Editing a nanobody against a Weissella minor DUF4176 protein

The target was a DUF4176 domain-containing protein from Weissella minor, possibly just one domain of it. The site combined strand edges, an acidic loop and the C-terminal tail.

Target sequence: MELASFNEMKGTIMELEYLPLGSVVKLKGGDAELMIIGRLPIMSNEEQSEALVYDYMACLDPVGVNVEEAYYFNQDDINEVVFEGYASKQEVEFQNKLAQWLVENDGKFQKGRVD

Starting nanobody: QVQLVETGGGLVQAGGSLRLSCVASGGDFRLIAMGWFRQAPGKERDFVAGINWSSGRTYYQDSVKGRFTISRDNAKNTVYLQMNSLKPEDTAVYYCKAIVRDLDFPGRVLNVWGRGTLVTVSS

Structure prediction before any mutation:
């Protein structure tokens, strides 16, 4: 048995599907700087039950969370990553749980769109 | 910016009917859902009925099922609430709510509320 090289482990660990929380992005067609605060959010009006899933939920940097306003978008809506947030060991483990969640919930939610 | 304007409130006797309307206008937006909430004096704002804009699926608070009907006109960005067999306990200020995607700011989703319309049901 041989240990994986640092580069092999680094490559595996560093290839995260989603940006970490606290990442700041700009979307195609806009100049607003948006701070990512959620991954795989479900946008639903609980009483209406039709739920849309997005890749990200964000707030406006530096305003923060607003109960009447949020940003929901997908990976292909991002034009620029202004800042990549902190990715701890717990982040890697959490994104594995997100991937597992997607498999377990395949077909339950329609993918939402920006446009 | 998106605004909601309710009309159709008023005074009606128990057993009567009213039809509320709410029009969404202003700015460049796409409706996700619209609905009605009500607030009686001294109480919190409660859900009454809602409609998902893309599917047309409707939802009702149990106490209004069979008496109230929510509907929409997609072309006019308008939601309606037909209120039949009205009871004194239906007396409240009725608020329209919309969930919209604001197309002027990519990604942005807003909760928007109307100013409300008073419905008074006398015994």
């Amino acid at each position: 048995m041989e240990l994986a090289s640092f580069n092999e482990m680094k490559g595996t660990i560093m290839e995260l599907e989603y940006l970490p929380l606290g990442s700041v992005v700009k979307l195609k067609g806009g100049d607003a700087e948006l701070m990512i605060i959620g991954r795989l959010p479900i946008m639903s009006n609980e009483e209406q039950s039709e739920a849309l899933v997005y890749d990200y939920m964000a707030c406006l940097d530096p305003v923060g969370v607003n109960v009447e306003e949020a940003y929901y978008f997908n990976q292909d809506d991002i034009n620029e990553v202004v800042f990549e947030g902190y990715a701890s060991k717990q982040e890697v483990e959490f994104q594995n749980k997100l991937a597992q969640w997607l498999v377990e919930n395949d077909g339950k939610f329609q993918k939402g769109r920006v446009d | 910016q998106v605004q909601l304007v309710e009309t159709g409130g008023g005074l009606v006797q128990a057993g009567g009917s009213l039809r509320l309307s709410c029009v969404a206008s202003g700015g460049d937006f796409r409706l996700i859902a619209m609905g009605w909430f009500r607030q009686a004096p001294g109480k919190e704002r409660d859900f009454v009925a809602g409609i998902n804009w893309s599917s047309g699926r409707t939802y009702y608070q149990d106490s209004v099922k069979g008496r109230f009907t929510i509907s929409r006109d997609n072309a006019k960005n308008t939601v309606y609430l037909q209120m039949n067999s009205l009871k004194p306990e239906d007396t409240a200020v009725y608020y329209c709510k919309a969930i919209v995607r604001d197309l002027d700011f990519p990604g942005r989703v807003l909760n928007v509320w109307g100013r409300g319309t008073l419905v008074t049901v006398s015994s």

Residues were numbered sequentially along each chain, without an antibody numbering scheme. Every structure and binding outcome here was computed, not measured.

In the starting model, CDR3 paired its backbone with target E68, A70 and Y72, CDR2 lay against target E47 to E50, and CDR1 reached the tail. Each variant edited the incumbent, the best nanobody so far, which was initially this one.

For R30→M + R101→P + P106→N + L110→M, the model expected binding to fall sharply. No reliable pose emerged. The arginines in CDR1 and CDR3 had hydrogen-bonded to the target's tail, while P106 had rested on target L27, G29 and G30, and L110 on target E69. No single edit could be blamed.

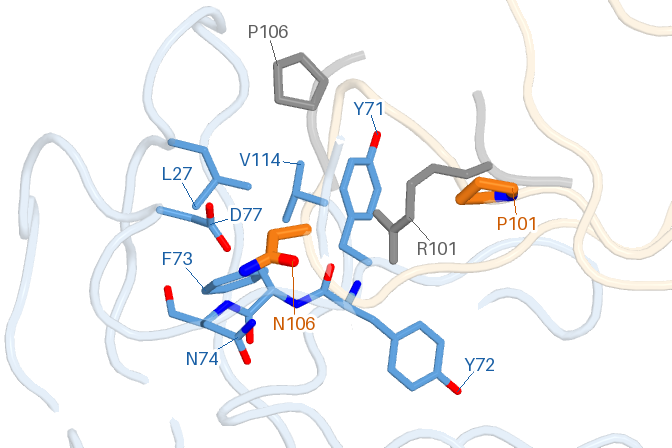
P106→N and R101→P laid onto the incumbent's pose near target L27, Y72 and V114, with old side chains gray, new ones orange and target residues blue. Only one of the repeated predictions is pictured each time, with dashes for its possible hydrogen bonds; the text follows the consensus of the predictions, so the two can differ.

The predicted verdict on F105→R was greatly reduced binding. This CDR3 phenylalanine had no steady target contact, so the contacts did not explain why the pose became uncertain. It may have supported the loop's shape.

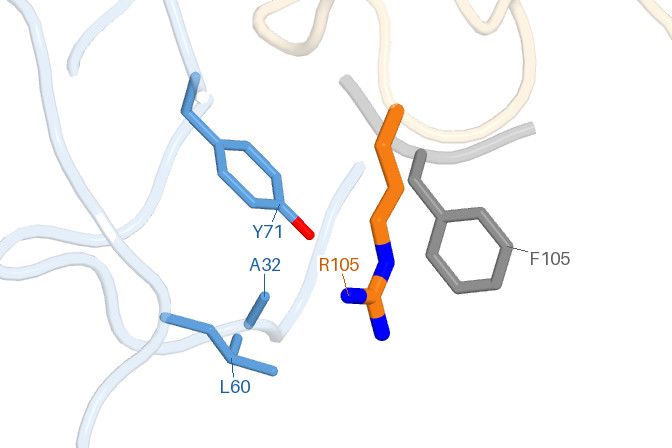
F105→R laid onto the incumbent's pose near target A32, L60 and Y71.

By the model's reckoning, A33→Y + S55→H + G107→M + V109→I bound far more weakly than the incumbent. The complex could not be placed confidently. S55 had hydrogen-bonded to target E50, and G107 and V109 had paired with the target strand. All the replacements were bulkier, so crowding was plausible.

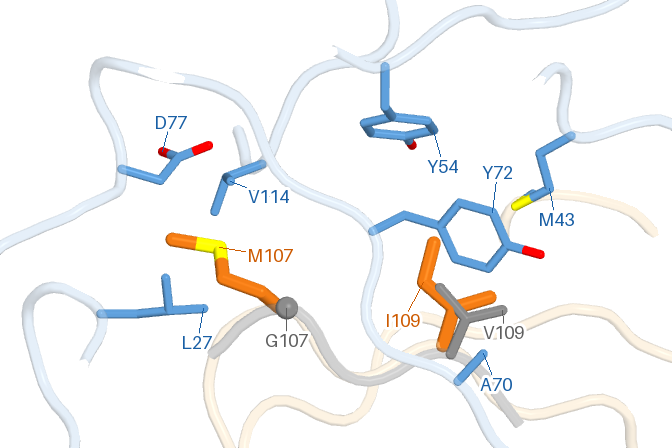
G107→M and V109→I near target M43, A70 and Y72.

G107→S left the nanobody a much weaker predicted binder, without a dependable pose. The glycine had made a backbone hydrogen bond with target Y72. Serine can make that bond too, which suggested that this position needed glycine's small size or backbone freedom.

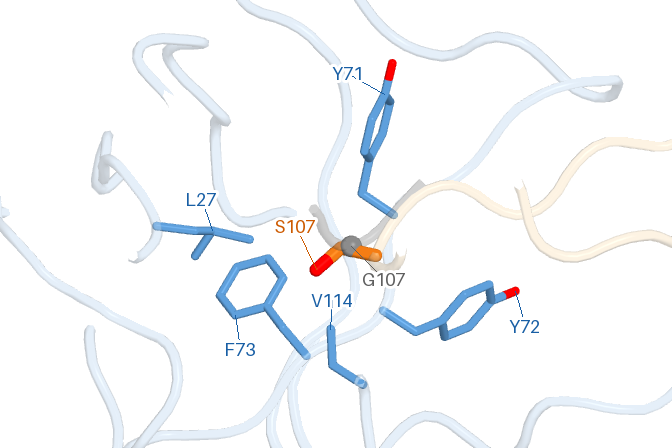
G107→S near target L27, Y71 and Y72.

The A33→I + G50→P + S55→R + G107→D variant was expected to show far weaker binding than the incumbent. The nanobody moved: I33 and P50 settled against target F6 and M14, R55 formed a salt bridge with target E84, and D107 had no steady partner. These contacts evidently did not replace the original strand pairing.

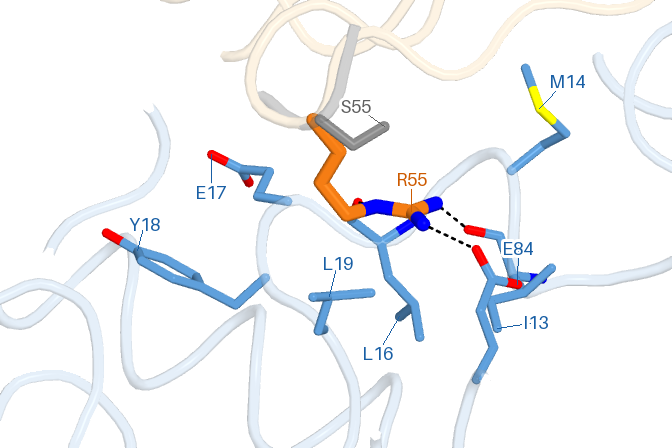
S55→R near target I13, L16 and E84, with the incumbent laid onto the variant's pose.

For Y59→R + I99→D + P106→W + G107→E, the model expected a steep drop in binding. It found no convincing pose. Y59 and I99 had leaned on the target's acidic loop, where aspartate might be repelled, but losing G107 could have been enough.

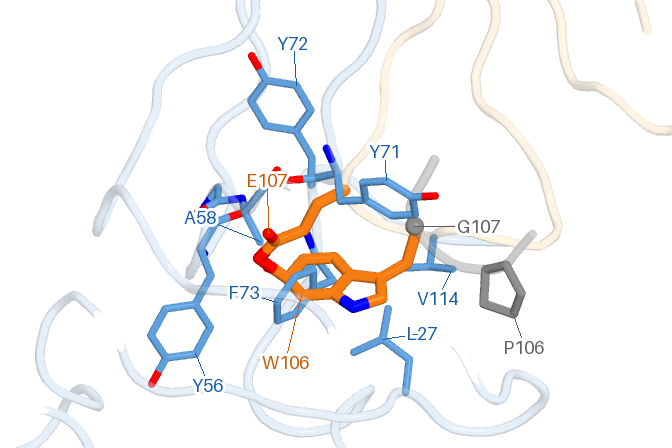
P106→W and G107→E laid onto the incumbent's pose near target L27, Y71 and Y72.

The computed verdict on R108→P was much poorer binding. This CDR3 arginine had formed a salt bridge with target E69 and lain against target Y71. Proline lacks both the charge and a backbone NH, and it ended up against target I42 and W101 in a different pose.

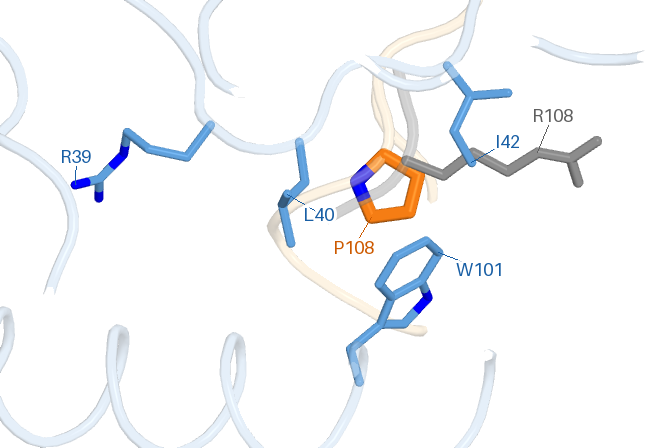
R108→P near target I42 and W101, with the incumbent laid onto the variant's pose.

By the model's reckoning, I99→T was a stronger binder than the incumbent. At the base of CDR3, isoleucine had only rested against target N45, whereas threonine hydrogen-bonded to target N45 and E47. A hydroxyl seemed to suit this polar loop better. Nanobody W113 also gained a bond to target E68, while N52 lost its bond to target E50. This variant became the incumbent.

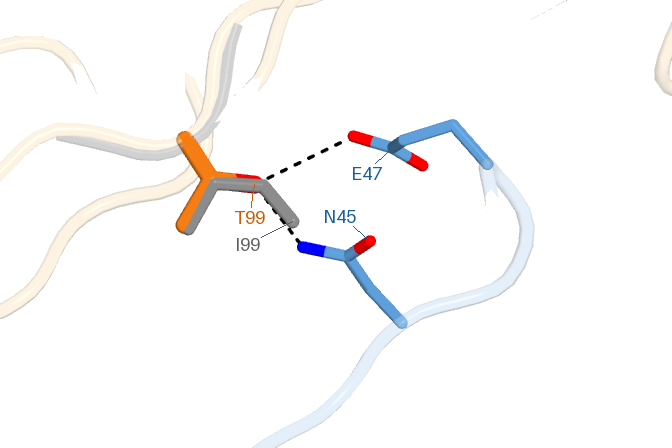
I99→T beside target N45 and E47.

R101→Q made the nanobody a far weaker binder in the prediction. Arginine had reached from CDR3 to hydrogen-bond with target Y54 and the backbone of target Y72, R113 and V114. With the shorter, neutral glutamine, no trustworthy pose was found.

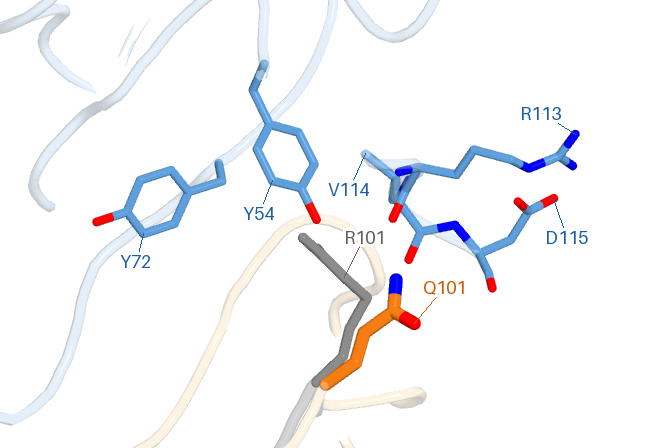
R101→Q laid onto the incumbent's pose near target Y54, Y72 and V114.

The A33→S + S54→D + R57→T + N111→Y variant was predicted to show stronger binding than the incumbent. In CDR1, S33 hydrogen-bonded to target N45 and E47, where alanine had made little contact. In CDR2, D54 gained a salt bridge with target R113, while T57, like the arginine, only grazed target E50. In CDR3, Y111 gave up a side-chain bond to target E68 but kept the backbone bond and packed against both E68 and E69. The credit could not be divided, and all four edits were carried forward.

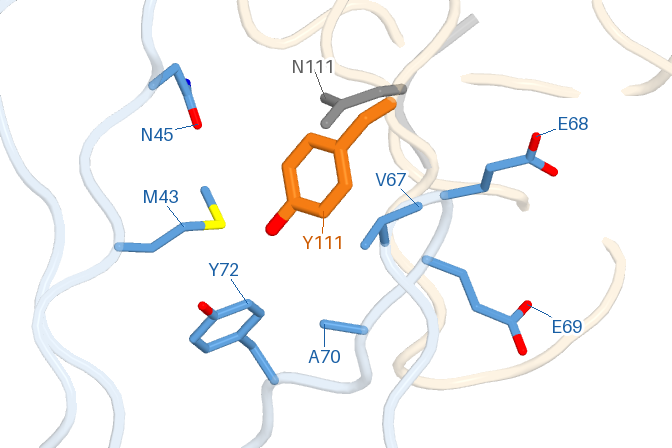
N111→Y near target N45, E68 and E69.

For R108→H, the model expected binding to fall severely, and the pose was unresolved. Histidine is shorter and mostly neutral, so it probably could not maintain arginine's salt bridge with target E69.

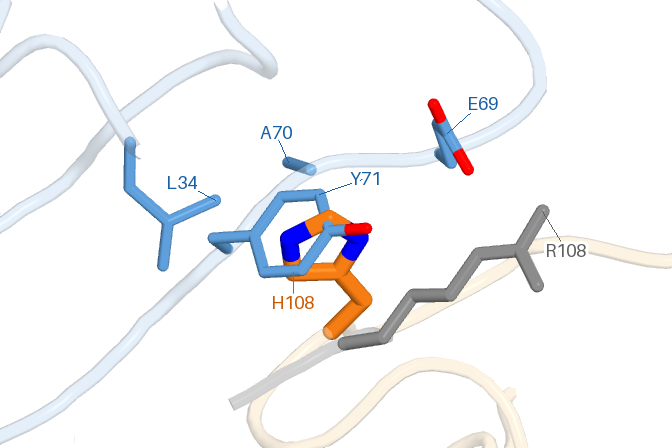
R108→H laid onto the incumbent's pose near target E69 and Y71.

The modelled verdict on R30→N + G50→Y + R101→M + P106→L was greatly reduced binding. N30 and M101 lost the arginines' hydrogen bonds to the target's tail, and nanobody S33 lost its bonds to the acidic loop. New packing of Y50 on target N45 and L106 on target V114 apparently did not compensate.

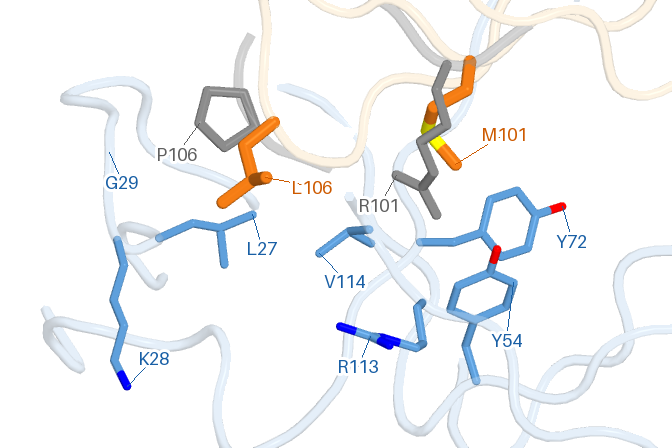
P106→L and R101→M near target L27, Y54 and V114.

By the model's reckoning, I32→T + N52→D + G107→R + L110→Y was far weaker than the incumbent. No credible pose remained. I32 had packed against target M43, while N52 and L110 had made only glancing contact. Replacing G107 was again a sufficient suspect.

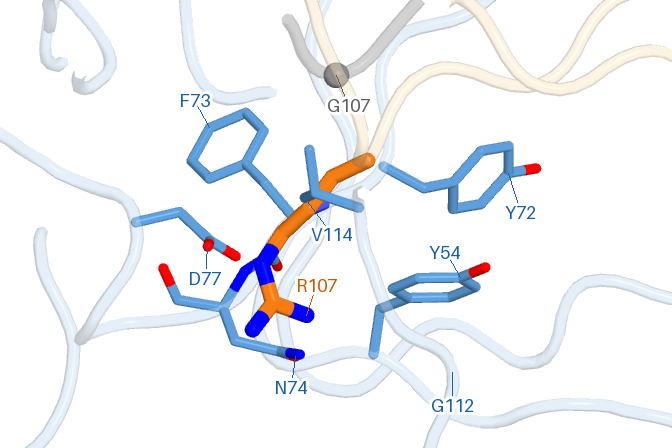
G107→R laid onto the incumbent's pose near target Y54, Y72 and V114.

R101→N left the nanobody about as good a predicted binder, and the incumbent stayed. Asparagine lost arginine's hydrogen bonds and merely brushed target D115. Nanobody R30 traded its bonds to the tail's backbone for a salt bridge with that aspartate, perhaps compensating. The contacts did not explain why asparagine was tolerated when glutamine was not.

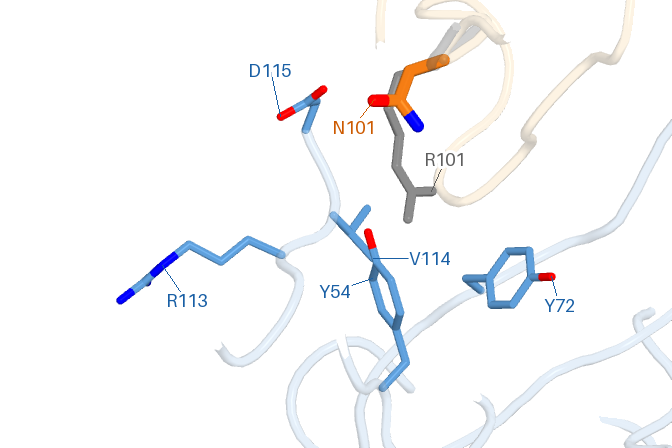
R101→N near target Y54, V114 and D115.

The Y111→F variant was expected to show binding on par with the incumbent, and was not adopted. Phenylalanine kept the backbone bond to target E68 and the packing on E68 and E69, so the tyrosine hydroxyl appeared dispensable.

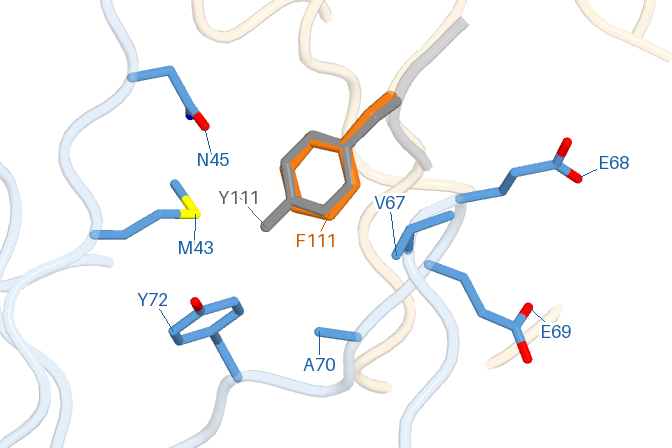
Y111→F near target E68 and E69.

For Y111→G, the model expected binding to fall. The backbone bond to target E68 survived, but the ring's packing vanished. Together with the phenylalanine result, this suggested that the ring itself contributed, although glycine might also have loosened the loop.

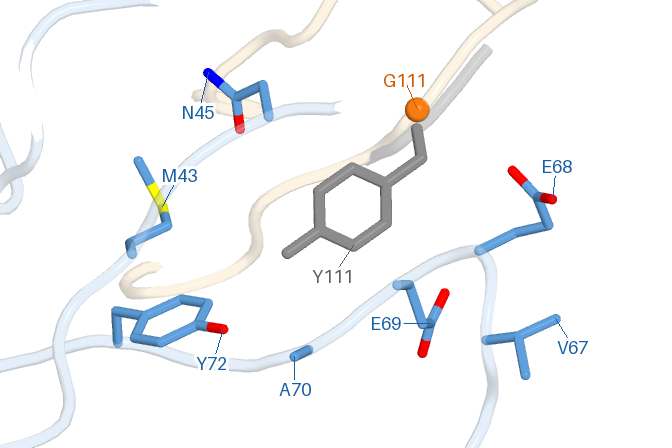
Y111→G near target E68 and E69.

The predicted verdict on Y59→K was improved binding. This CDR2 tyrosine had packed on target Q48 and S49. Lysine kept the S49 contact and hydrogen-bonded to the backbone of target E46, and its positive charge plausibly suited the acidic loop. Nanobody I51 and N52 gained backbone bonds to target E47 and S49, although S33 lost its bond to target N45. The edit was carried forward.

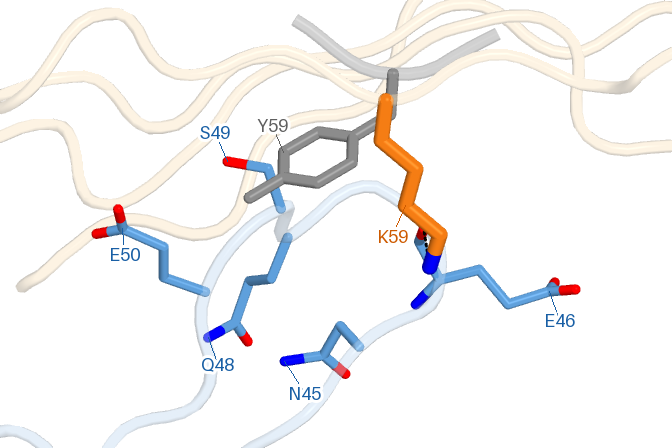
Y59→K near target E46, Q48 and S49.

By the model's reckoning, R108→G bound much more weakly than the incumbent. Glycine could offer neither the salt bridge to target E69 nor the packing on target Y71, and the pose was indeterminate. As with proline and histidine, losing the long, charged side chain seemed the likely cause.

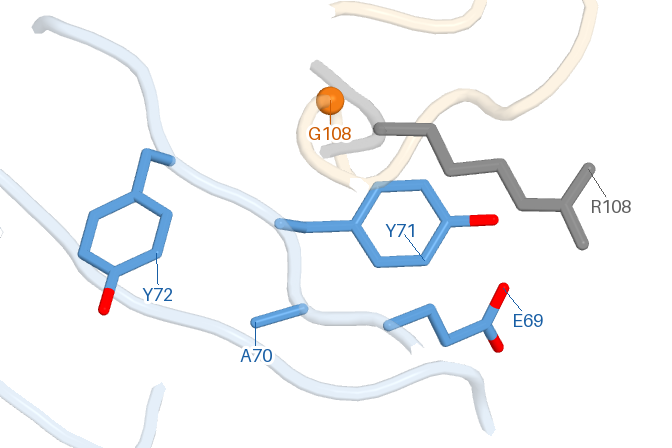
R108→G laid onto the incumbent's pose near target E69 and Y71.

I51→L left predicted binding about the same, and the incumbent was retained. Either residue at this CDR2 position bonded to target E47 through its backbone, which probably made the side-chain swap unimportant. Nearby, nanobody N52 and S55 lost bonds to target E50, while N52 gained other contacts with the loop.

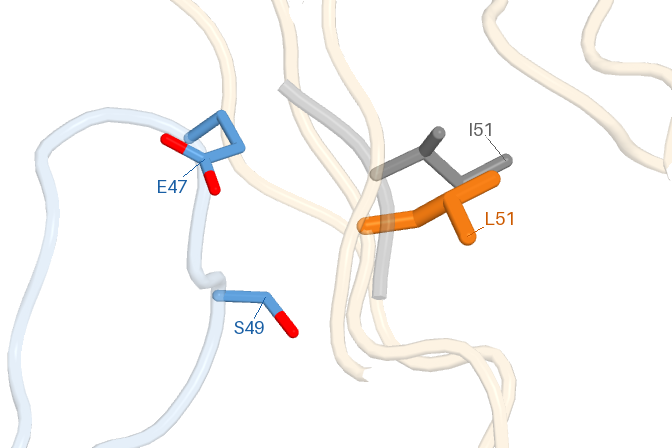
I51→L near target E47 and S49.

The best design overall was the Y59→K variant, carrying A33→S + S54→D + R57→T + Y59→K + I99→T + N111→Y. It had a confident modelled interface and was predicted to bind far better than the starting nanobody.

Final nanobody: QVQLVETGGGLVQAGGSLRLSCVASGGDFRLISMGWFRQAPGKERDFVAGINWDSGTTKYQDSVKGRFTISRDNAKNTVYLQMNSLKPEDTAVYYCKATVRDLDFPGRVLYVWGRGTLVTVSS

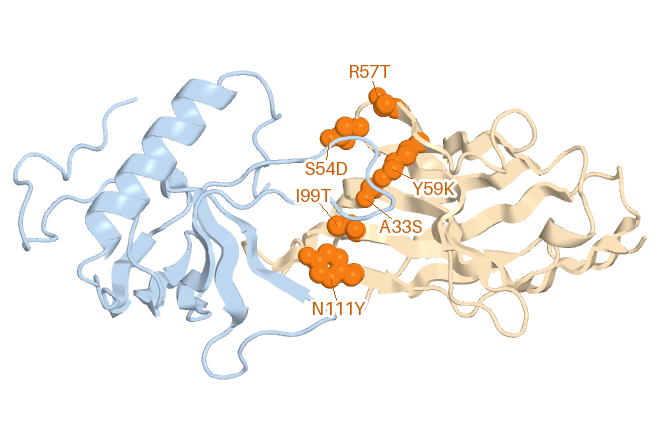
The whole final complex, with the target pale blue, the nanobody pale orange and side chains that differ from the start as orange spheres.

The predictions favored a CDR3 paired along the target's E68 to Y72 edge, with glycine at nanobody position 107, arginine at 108 facing target E69 and Y71, and an aromatic ring at 111. Nanobody P106, V109 and I32 supplied packing around target L27 and M43, though none was tested alone. R30 and R101 held the target's tail, with asparagine tolerated at 101 but glutamine not.

Along the target's N45 to E50 loop, the predictions favored small hydrogen-bonding side chains and positive charge: threonine at nanobody position 99, lysine at 59 and, less certainly, serine at 33. They argued against adding a side chain at 107, replacing R108, stripping the ring from 111, or exchanging F105 for arginine despite its lack of steady target contact.